# Side-chain preferences at a minibinder interface with PCu(A)C

An arginine projects from a β-sheet of the *Magnetospirillum* copper chaperone PCu(A)C, amid a surface rich in glycine, proline, methionine and histidine. This surface is the site addressed here by a 64-residue minibinder. All structures and outcomes come from computation, and none has been measured experimentally.

Target sequence: MNAFKGTVLALAALLACGPALAGDAKVGDIEIKNAWARATPPKAPAGGAYLTIVNNGAAADNLVGAKADISKSAELHTHMAQGDTMRMIALSSVEIPAGRTIEFAPGGLHVMLIGLKAPLKEGATLPLELEFTQAGKVTVVAEIKPIGSMGPGSMGMGGMPMQHDPAMHESHMKDPDHRKMHETMHPPGK

Starting binder sequence: SRRIKEVSAQRRDIEGETFYDVLVTLEDDGIERRFDLFSNFGEARTDEDAEAAAREFLEELFAQ

Predicted complex (target, then binder):
Amino acid sequence: MNAFKGTVLALAALLACGPALAGDAKVGDIEIKNAWARATPPKAPAGGAYLTIVNNGAAADNLVGAKADISKSAELHTHMAQGDTMRMIALSSVEIPAGRTIEFAPGGLHVMLIGLKAPLKEGATLPLELEFTQAGKVTVVAEIKPIGSMGPGSMGMGGMPMQHDPAMHESHMKDPDHRKMHETMHPPGK
Amino acid sequence: SRRIKEVSAQRRDIEGETFYDVLVTLEDDGIERRFDLFSNFGEARTDEDAEAAAREFLEELFAQ
């Protein structure tokens, strides 16, 4: 039976292709994408984490808790825009309607990390446990981005020039899109 | 380029931690955007001191 052990090890080596999923996670019908946090100054007492939640299911779910070992506690917060005033409020839950996408972003919904035990360092990762009423608990691994970051689409640009690594940004080459690429050539048909 | 239009700081005391919730309004190509920061800004003792420290920090940060 020793030959079977060798075969299993080879399969395990294939599965160990690195941490390619450091921003995405799934639990039940819930998909969590683009999890990130902002790097903090050395003595910051709190930090923010952000993410996108997609509910691919037929029923609503609720995010009711968050936890990260790097902080004493984590809370769900939002800033509510009031024209000339913004107020940060704590939420006991965030509803994720069936078939909807809810975005956590700077100036809006966020996971507040309270009582940081160490600074959030750019380039490191941040495991973030989320609890959903229906789907249960899941851990997503957030990417810690430069302190000026505003989200994946904003590029957070002060410290990260676009020329840094063209190969890593190949998917950014843009949709070859134009209209003609969209016309019919892109099956799924279309 | 980006221009800082407004910086406000509000002191927060949560779970024994004191920090400032700093909200920034940026104007970027005619579009307003919001940026948040959670920091004690070292020796800031009033909202006004925290706002000034935050503005200085953000101006340096966005000048890159």

The binder meets the target mainly through three strands and their loops, with further contact from its helix. Each round makes one or more replacements in the baseline, meaning the best design so far, and compares the variant with it.

## The second and third strands

Round 1 tests D21->L, which gives a worse binder by prediction. On the binder's second strand, D21 hydrogen-bonds to target H79 and rests against target M88. Leucine keeps the methionine contact but has no polar group to offer the histidine. The pose shifts, and binder D36 gives up its contacts with target P106 and G107 while taking over a hydrogen bond to H79. Binder E15 also gains one to target S73. These gains apparently do not repay the losses, and D21 stays.

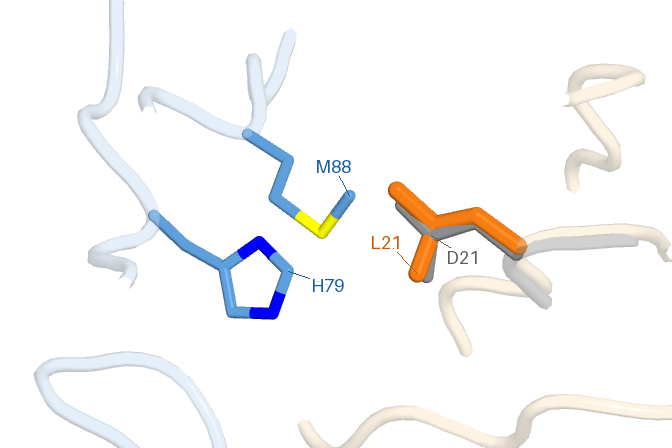
D21->L near target H79 and M88, with the old binder laid onto the new pose and the old side chain in gray, the new one in orange and target residues in blue. Throughout, dashed lines are the polar contacts of just the one model drawn; the description keeps to bonds found in a majority of the models.

With F35->V + L37->A included in round 2, the binder is predicted to underperform the baseline by a wide margin. Both positions lie on the third strand, where F35 packs against target R38, G148 and M150, and L37 only grazes target R38 and I147. The variant has no reliable pose, so its contacts cannot be read. Both side chains shrink, which may leave too little nonpolar surface, but their effects cannot be separated.

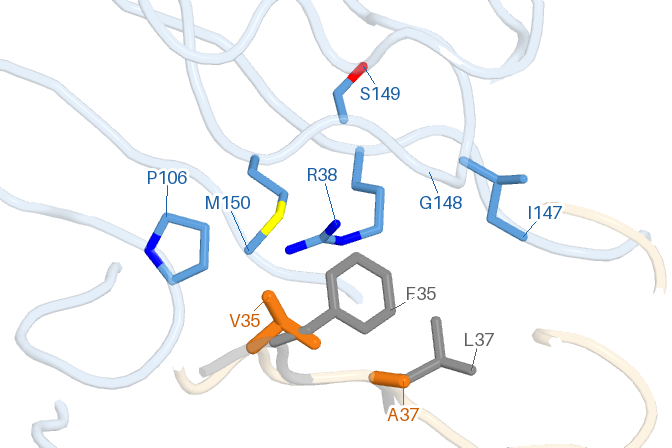
F35->V + L37->A laid onto the baseline pose, near target R38, I147, G148 and M150.

The binder bearing E17->D + F35->H, in round 3, is expected to fall far short of the baseline. Binder E17, on the second strand, forms a salt bridge with target K72 and lies against target I114 and G115. Aspartate shortens its reach, while histidine puts a polar ring where F35 meets target M150. Either could be costly, and the model again settles on no dependable arrangement.

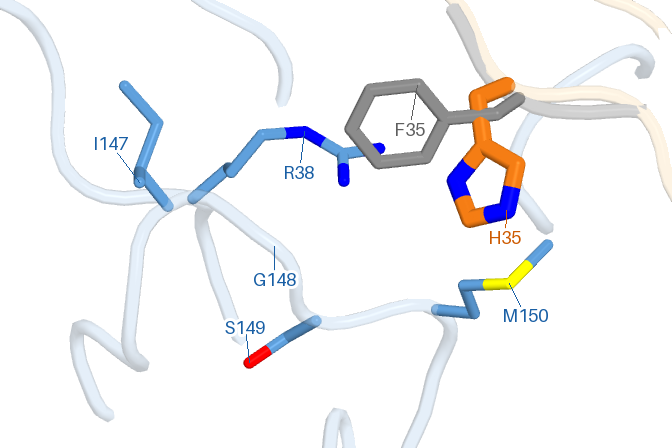
F35->H laid onto the baseline pose, near target R38, G148 and M150.

In the F19->M variant of round 4, the modelled association with the target is far weaker than in the baseline. F19 extends from the binder's second strand onto target P45, A46 and M112. Methionine is also hydrophobic, yet it yields no trustworthy pose. The patch probably needs the broad, rigid face of a ring, which a flexible chain cannot supply.

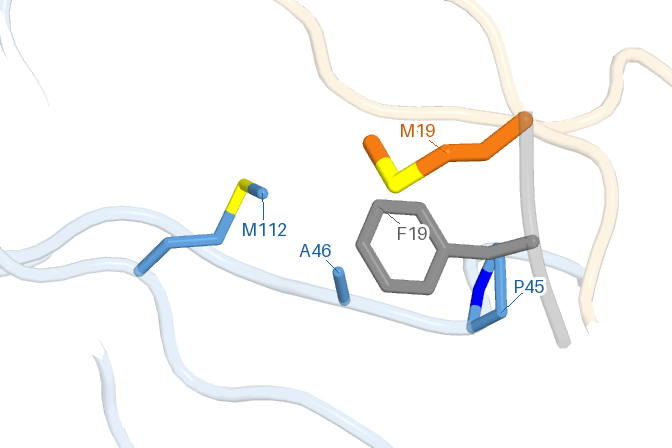
F19->M beside target P45, A46 and M112.

Round 5 introduces F35->W, and the prediction is a much worse binder. Tryptophan preserves aromatic character at the contact with target R38, G148 and M150, but the complex cannot be placed with confidence. The larger ring system may simply not fit between these residues. The starting design remains the baseline.

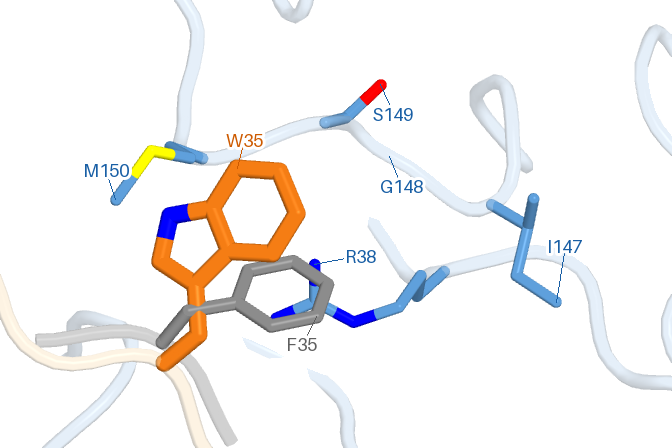
F35->W laid onto the baseline pose, near target R38, G148 and M150.

As long as F35->I is included, as in round 6, the binder is expected to outbind the baseline. Isoleucine touches the same target residues as phenylalanine, namely R38, G148 and M150, but the pose adjusts. Binder E15 gains a hydrogen bond to target S73, binder F19 reaches target M88, and binder D36 settles against target Y50, while binder L23 leaves target H79.

A compact, β-branched side chain suits a strand and may let the surfaces seat better. Branching does not guarantee this, since valine fared poorly in combination with L37->A. I35 is carried forward.

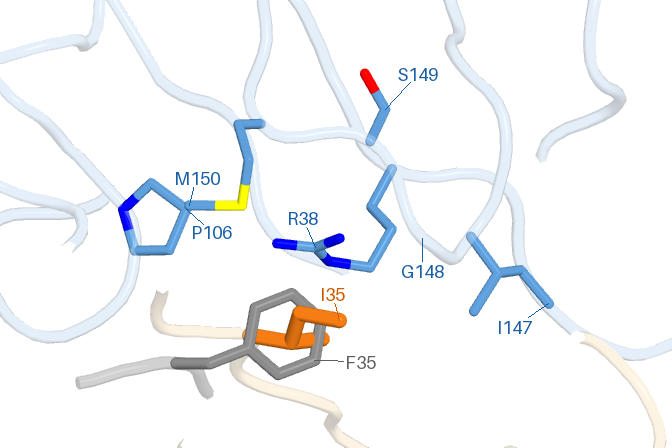
F35->I among target R38, G148 and M150.

## The sheet face and its flanking contacts

In round 7, the binder bearing E17->Q + N40->L greatly underperforms the baseline in the model. Glutamine removes the charge that pairs binder E17 with target K72, and it only brushes target P45 and G115. In the loop after the binder's third strand, N40 has slight contact with target K43 and P45, and leucine makes similarly slight contact with target P41. The pose moves, and binder I35 parts from target G148. The lost salt bridge is a plausible cause, although the loop replacement may contribute.

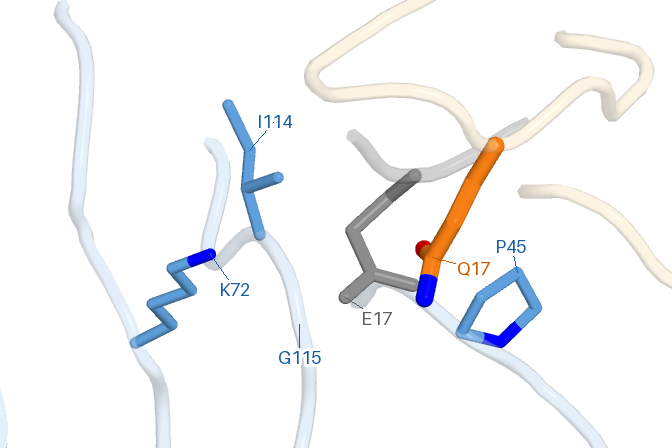
E17->Q near target P45, K72, I114 and G115.

For the F38->D variant of round 8, computed binding is far weaker than for the baseline. Binder F38, on the third strand, covers target A46, G47, G48, H110 and M112. The small alanine and glycines presumably leave room for a ring to lie close to the target backbone. Aspartate would leave much of that space empty and bury a charge, which may explain why no credible pose emerges.

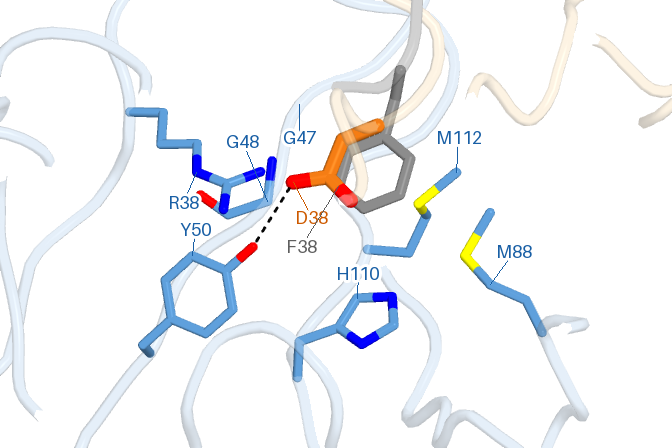
F38->D near target G47, G48, H110 and M112.

Round 9 makes the replacement I14->H, giving a binder predicted to be worse. I14, on the binder's first strand, packs against target I114. Histidine retains that contact and adds both packing and a hydrogen bond with target E75, although binder I35 loses touch with target G148. The local contacts do not explain the decline. A new hydrogen bond at an exposed edge may be worth less than a snug aliphatic fit, and I14 stays.

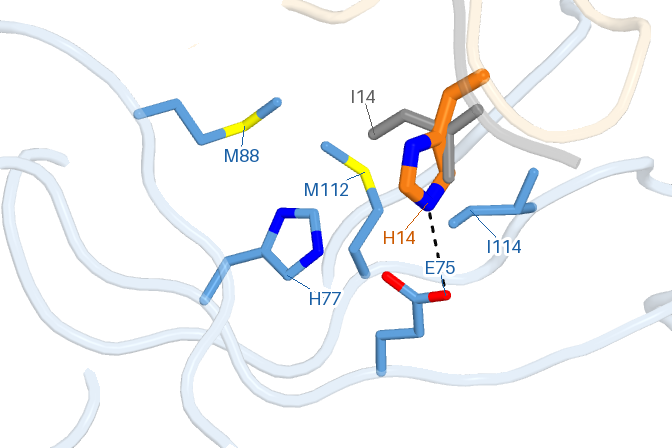
I14->H beside target E75 and I114.

## The loop-facing edge and neighboring strands

With L26->V + R34->F included in round 10, the binder should outbind the baseline, according to the prediction. On the binder's second strand, L26 has no consistent partner, whereas V26 meets target M150. On the third, R34 rests on target P106, and F34 extends that contact to target G107 and M155. Binder F19 loses its contact with target M88. Added nonpolar packing on the target's loops is a reasonable explanation, but neither replacement can be credited alone. Both enter the baseline.

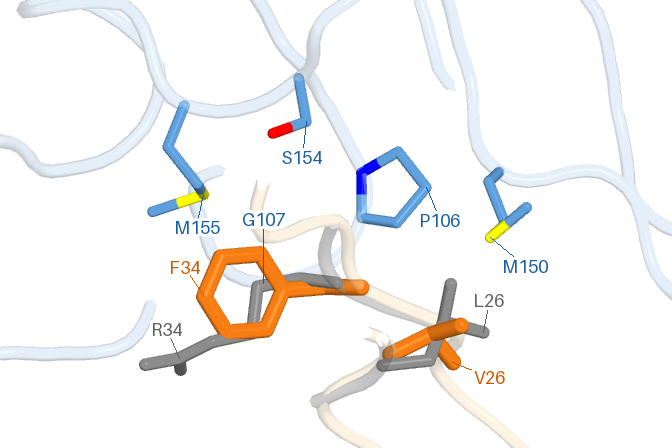
L26->V + R34->F near target P106, G107, M150 and M155, with the old binder laid onto the new pose.

The binder bearing E32->T, in round 11, performs about like the baseline in the calculation. Position 32 of the binder's third strand makes a backbone hydrogen bond with target S154 in both designs, and threonine also touches target G158. Binder I31 and R33 pick up contacts with target G153, and I31 with target M155 too. This glycine-rich stretch is probably flexible, so extra contact with it may bring little benefit. The baseline keeps E32.

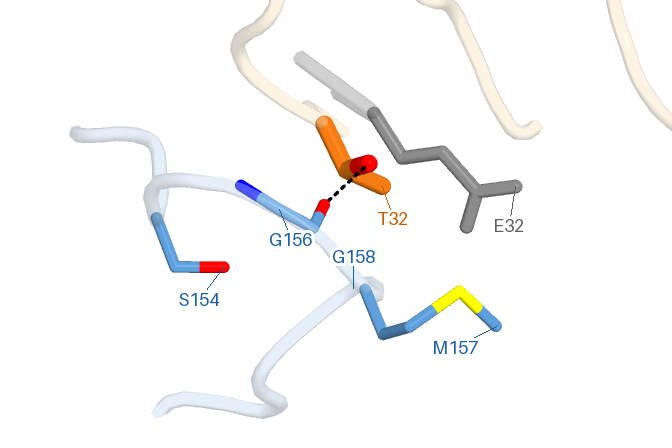
E32->T beside target S154 and G158.

In the F19->E + F34->N variant of round 12, the predicted hold on the target is far weaker than in the baseline. Binder E19 still touches target P45 but loses A46 and M112. Binder N34 remains against target P106 and G107, giving up M155 and gaining a backbone hydrogen bond with G151.

The pose shifts, breaking the hydrogen bond from binder E15 to target S73 and the salt bridge from binder E17 to target K72. New contacts elsewhere, including binder R12 on target M112, evidently do not compensate. The result agrees with the need for a ring at position 19 suggested by round 4, though two rings are removed together here.

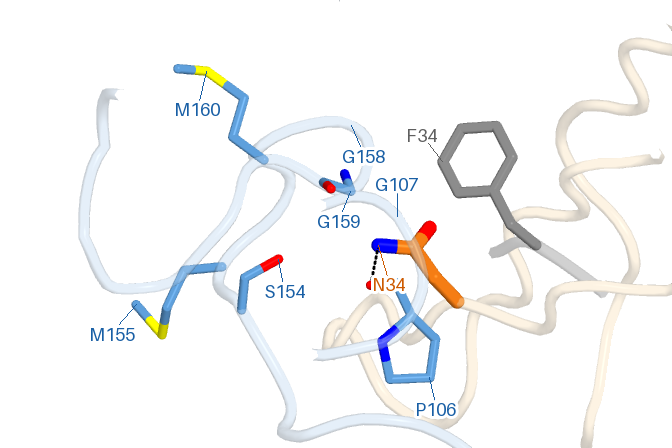
F34->N near target P106, G107 and M155.

Round 13 combines L23->K + D36->M, and a much worse binder is predicted. In the baseline, second-strand L23 lies against target H79, while third-strand D36 makes a backbone hydrogen bond to target R38 and touches target P106. The variant has no well-defined pose. Lysine brings charge to a packing position, and methionine removes a carboxylate from beside the target's arginine. Either change, or both, could be responsible.

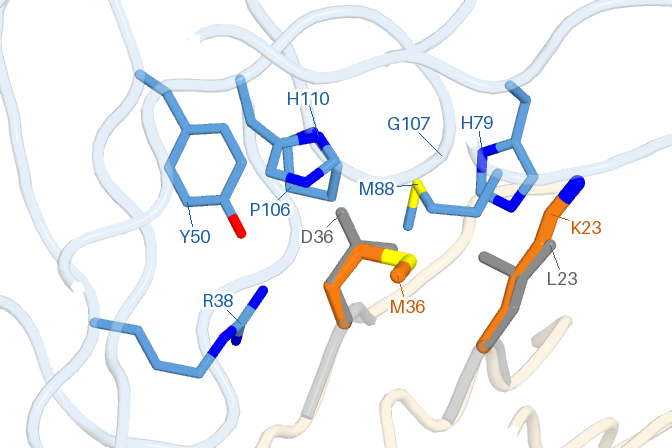
L23->K + D36->M laid onto the baseline pose, near target R38, Y50, H79 and P106.

## The proline-rich loop and adjacent rim

As long as R12->M + S39->Y is included, as in round 14, the binder is predicted to outbind the baseline. On the binder's first strand, M12 preserves the packing of R12 against target M88, now without a charge. In the loop following the third strand, S39 hardly reaches target P45, whereas Y39 packs against target P41 and A44 and hydrogen-bonds to the backbone of P42. Binder D21 also gains packing against target H79.

Tyrosine suits such a loop, offering a ring to proline and a hydroxyl to exposed backbone. It makes the more visible change, but its contribution is not isolated from that of M12. Both are carried forward.

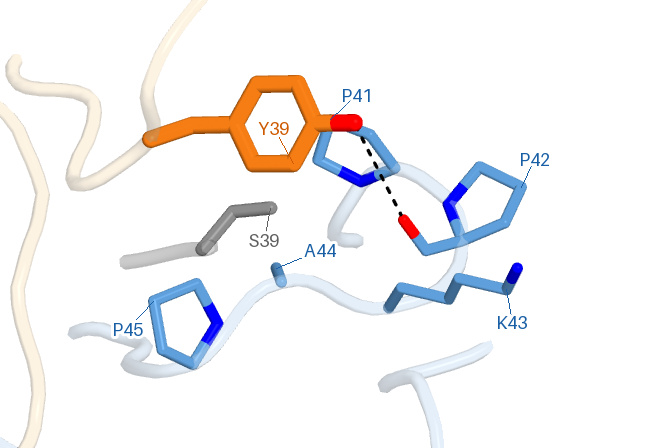
S39->Y against target P41, P42 and A44.

In round 15, the binder bearing E17->D underperforms the baseline in the model. Binder E17 reaches target K72 for a salt bridge while lying along target P45, I114 and G115. Aspartate carries the same charge but keeps only the P45 contact, suggesting that length matters here. The penalty is smaller than in round 3, which hints that F35->H added to that loss, although the baselines differ. E17 is retained.

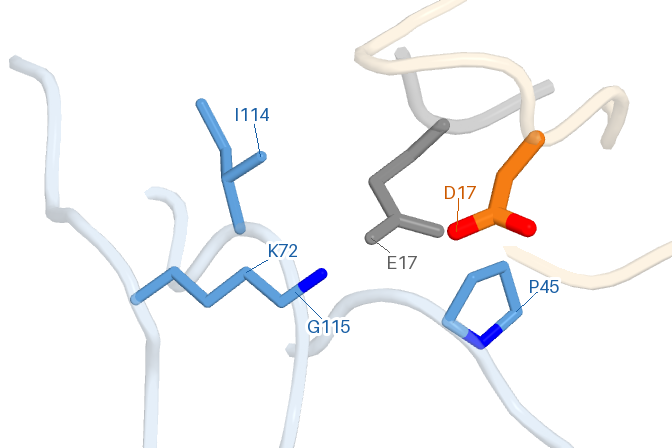
E17->D near target P45, K72, I114 and G115.

## What the target favors

The best design is that of round 14, which differs from the start by R12->M + L26->V + R34->F + F35->I + S39->Y. It is predicted to bind far better than the starting design, and its interface is modelled with confidence.

Final binder sequence: SRRIKEVSAQRMDIEGETFYDVLVTVEDDGIERFIDLFYNFGEARTDEDAEAAAREFLEELFAQ

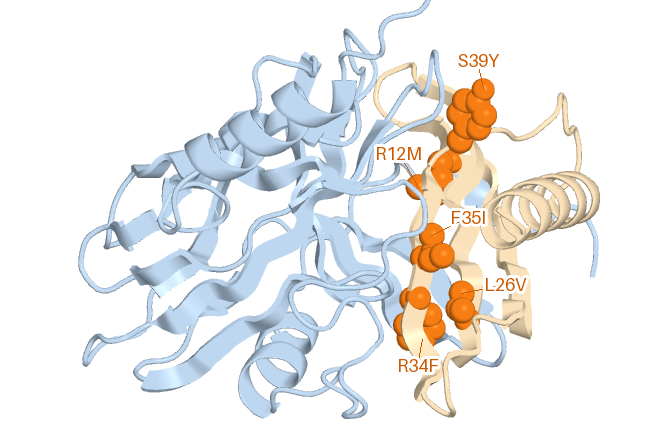
The whole final complex, with the target in pale blue, the binder in pale orange and side chains that differ from the start as orange spheres.

The predictions favor an aromatic center, with binder F19 on target P45, A46 and M112, and binder F38 over target G47 and G48. Beside target R38, G148 and M150, isoleucine is the best side chain tried at binder position 35. Aliphatic I14 is preferred to histidine against target I114.

Around this core, the predictions favor acidic side chains matched to their partners. Binder E17 has the length to reach target K72, and binder D21 hydrogen-bonds to target H79. In the final model, binder D36 forms a salt bridge with target R38 and hydrogen bonds with target Y50 and G107, although it is never varied alone. At the edges, the favored pairs are binder V26 with F34, facing target M150 and P106 respectively, and binder M12 with Y39, facing target M88 and the P41 loop.

The predictions argue against methionine at binder position 19, aspartate at 38, tryptophan at 35, leucine at 21 and a shorter acid at 17. Additional contacts with the target's glycine-rich stretch around S154 bring no clear predicted gain.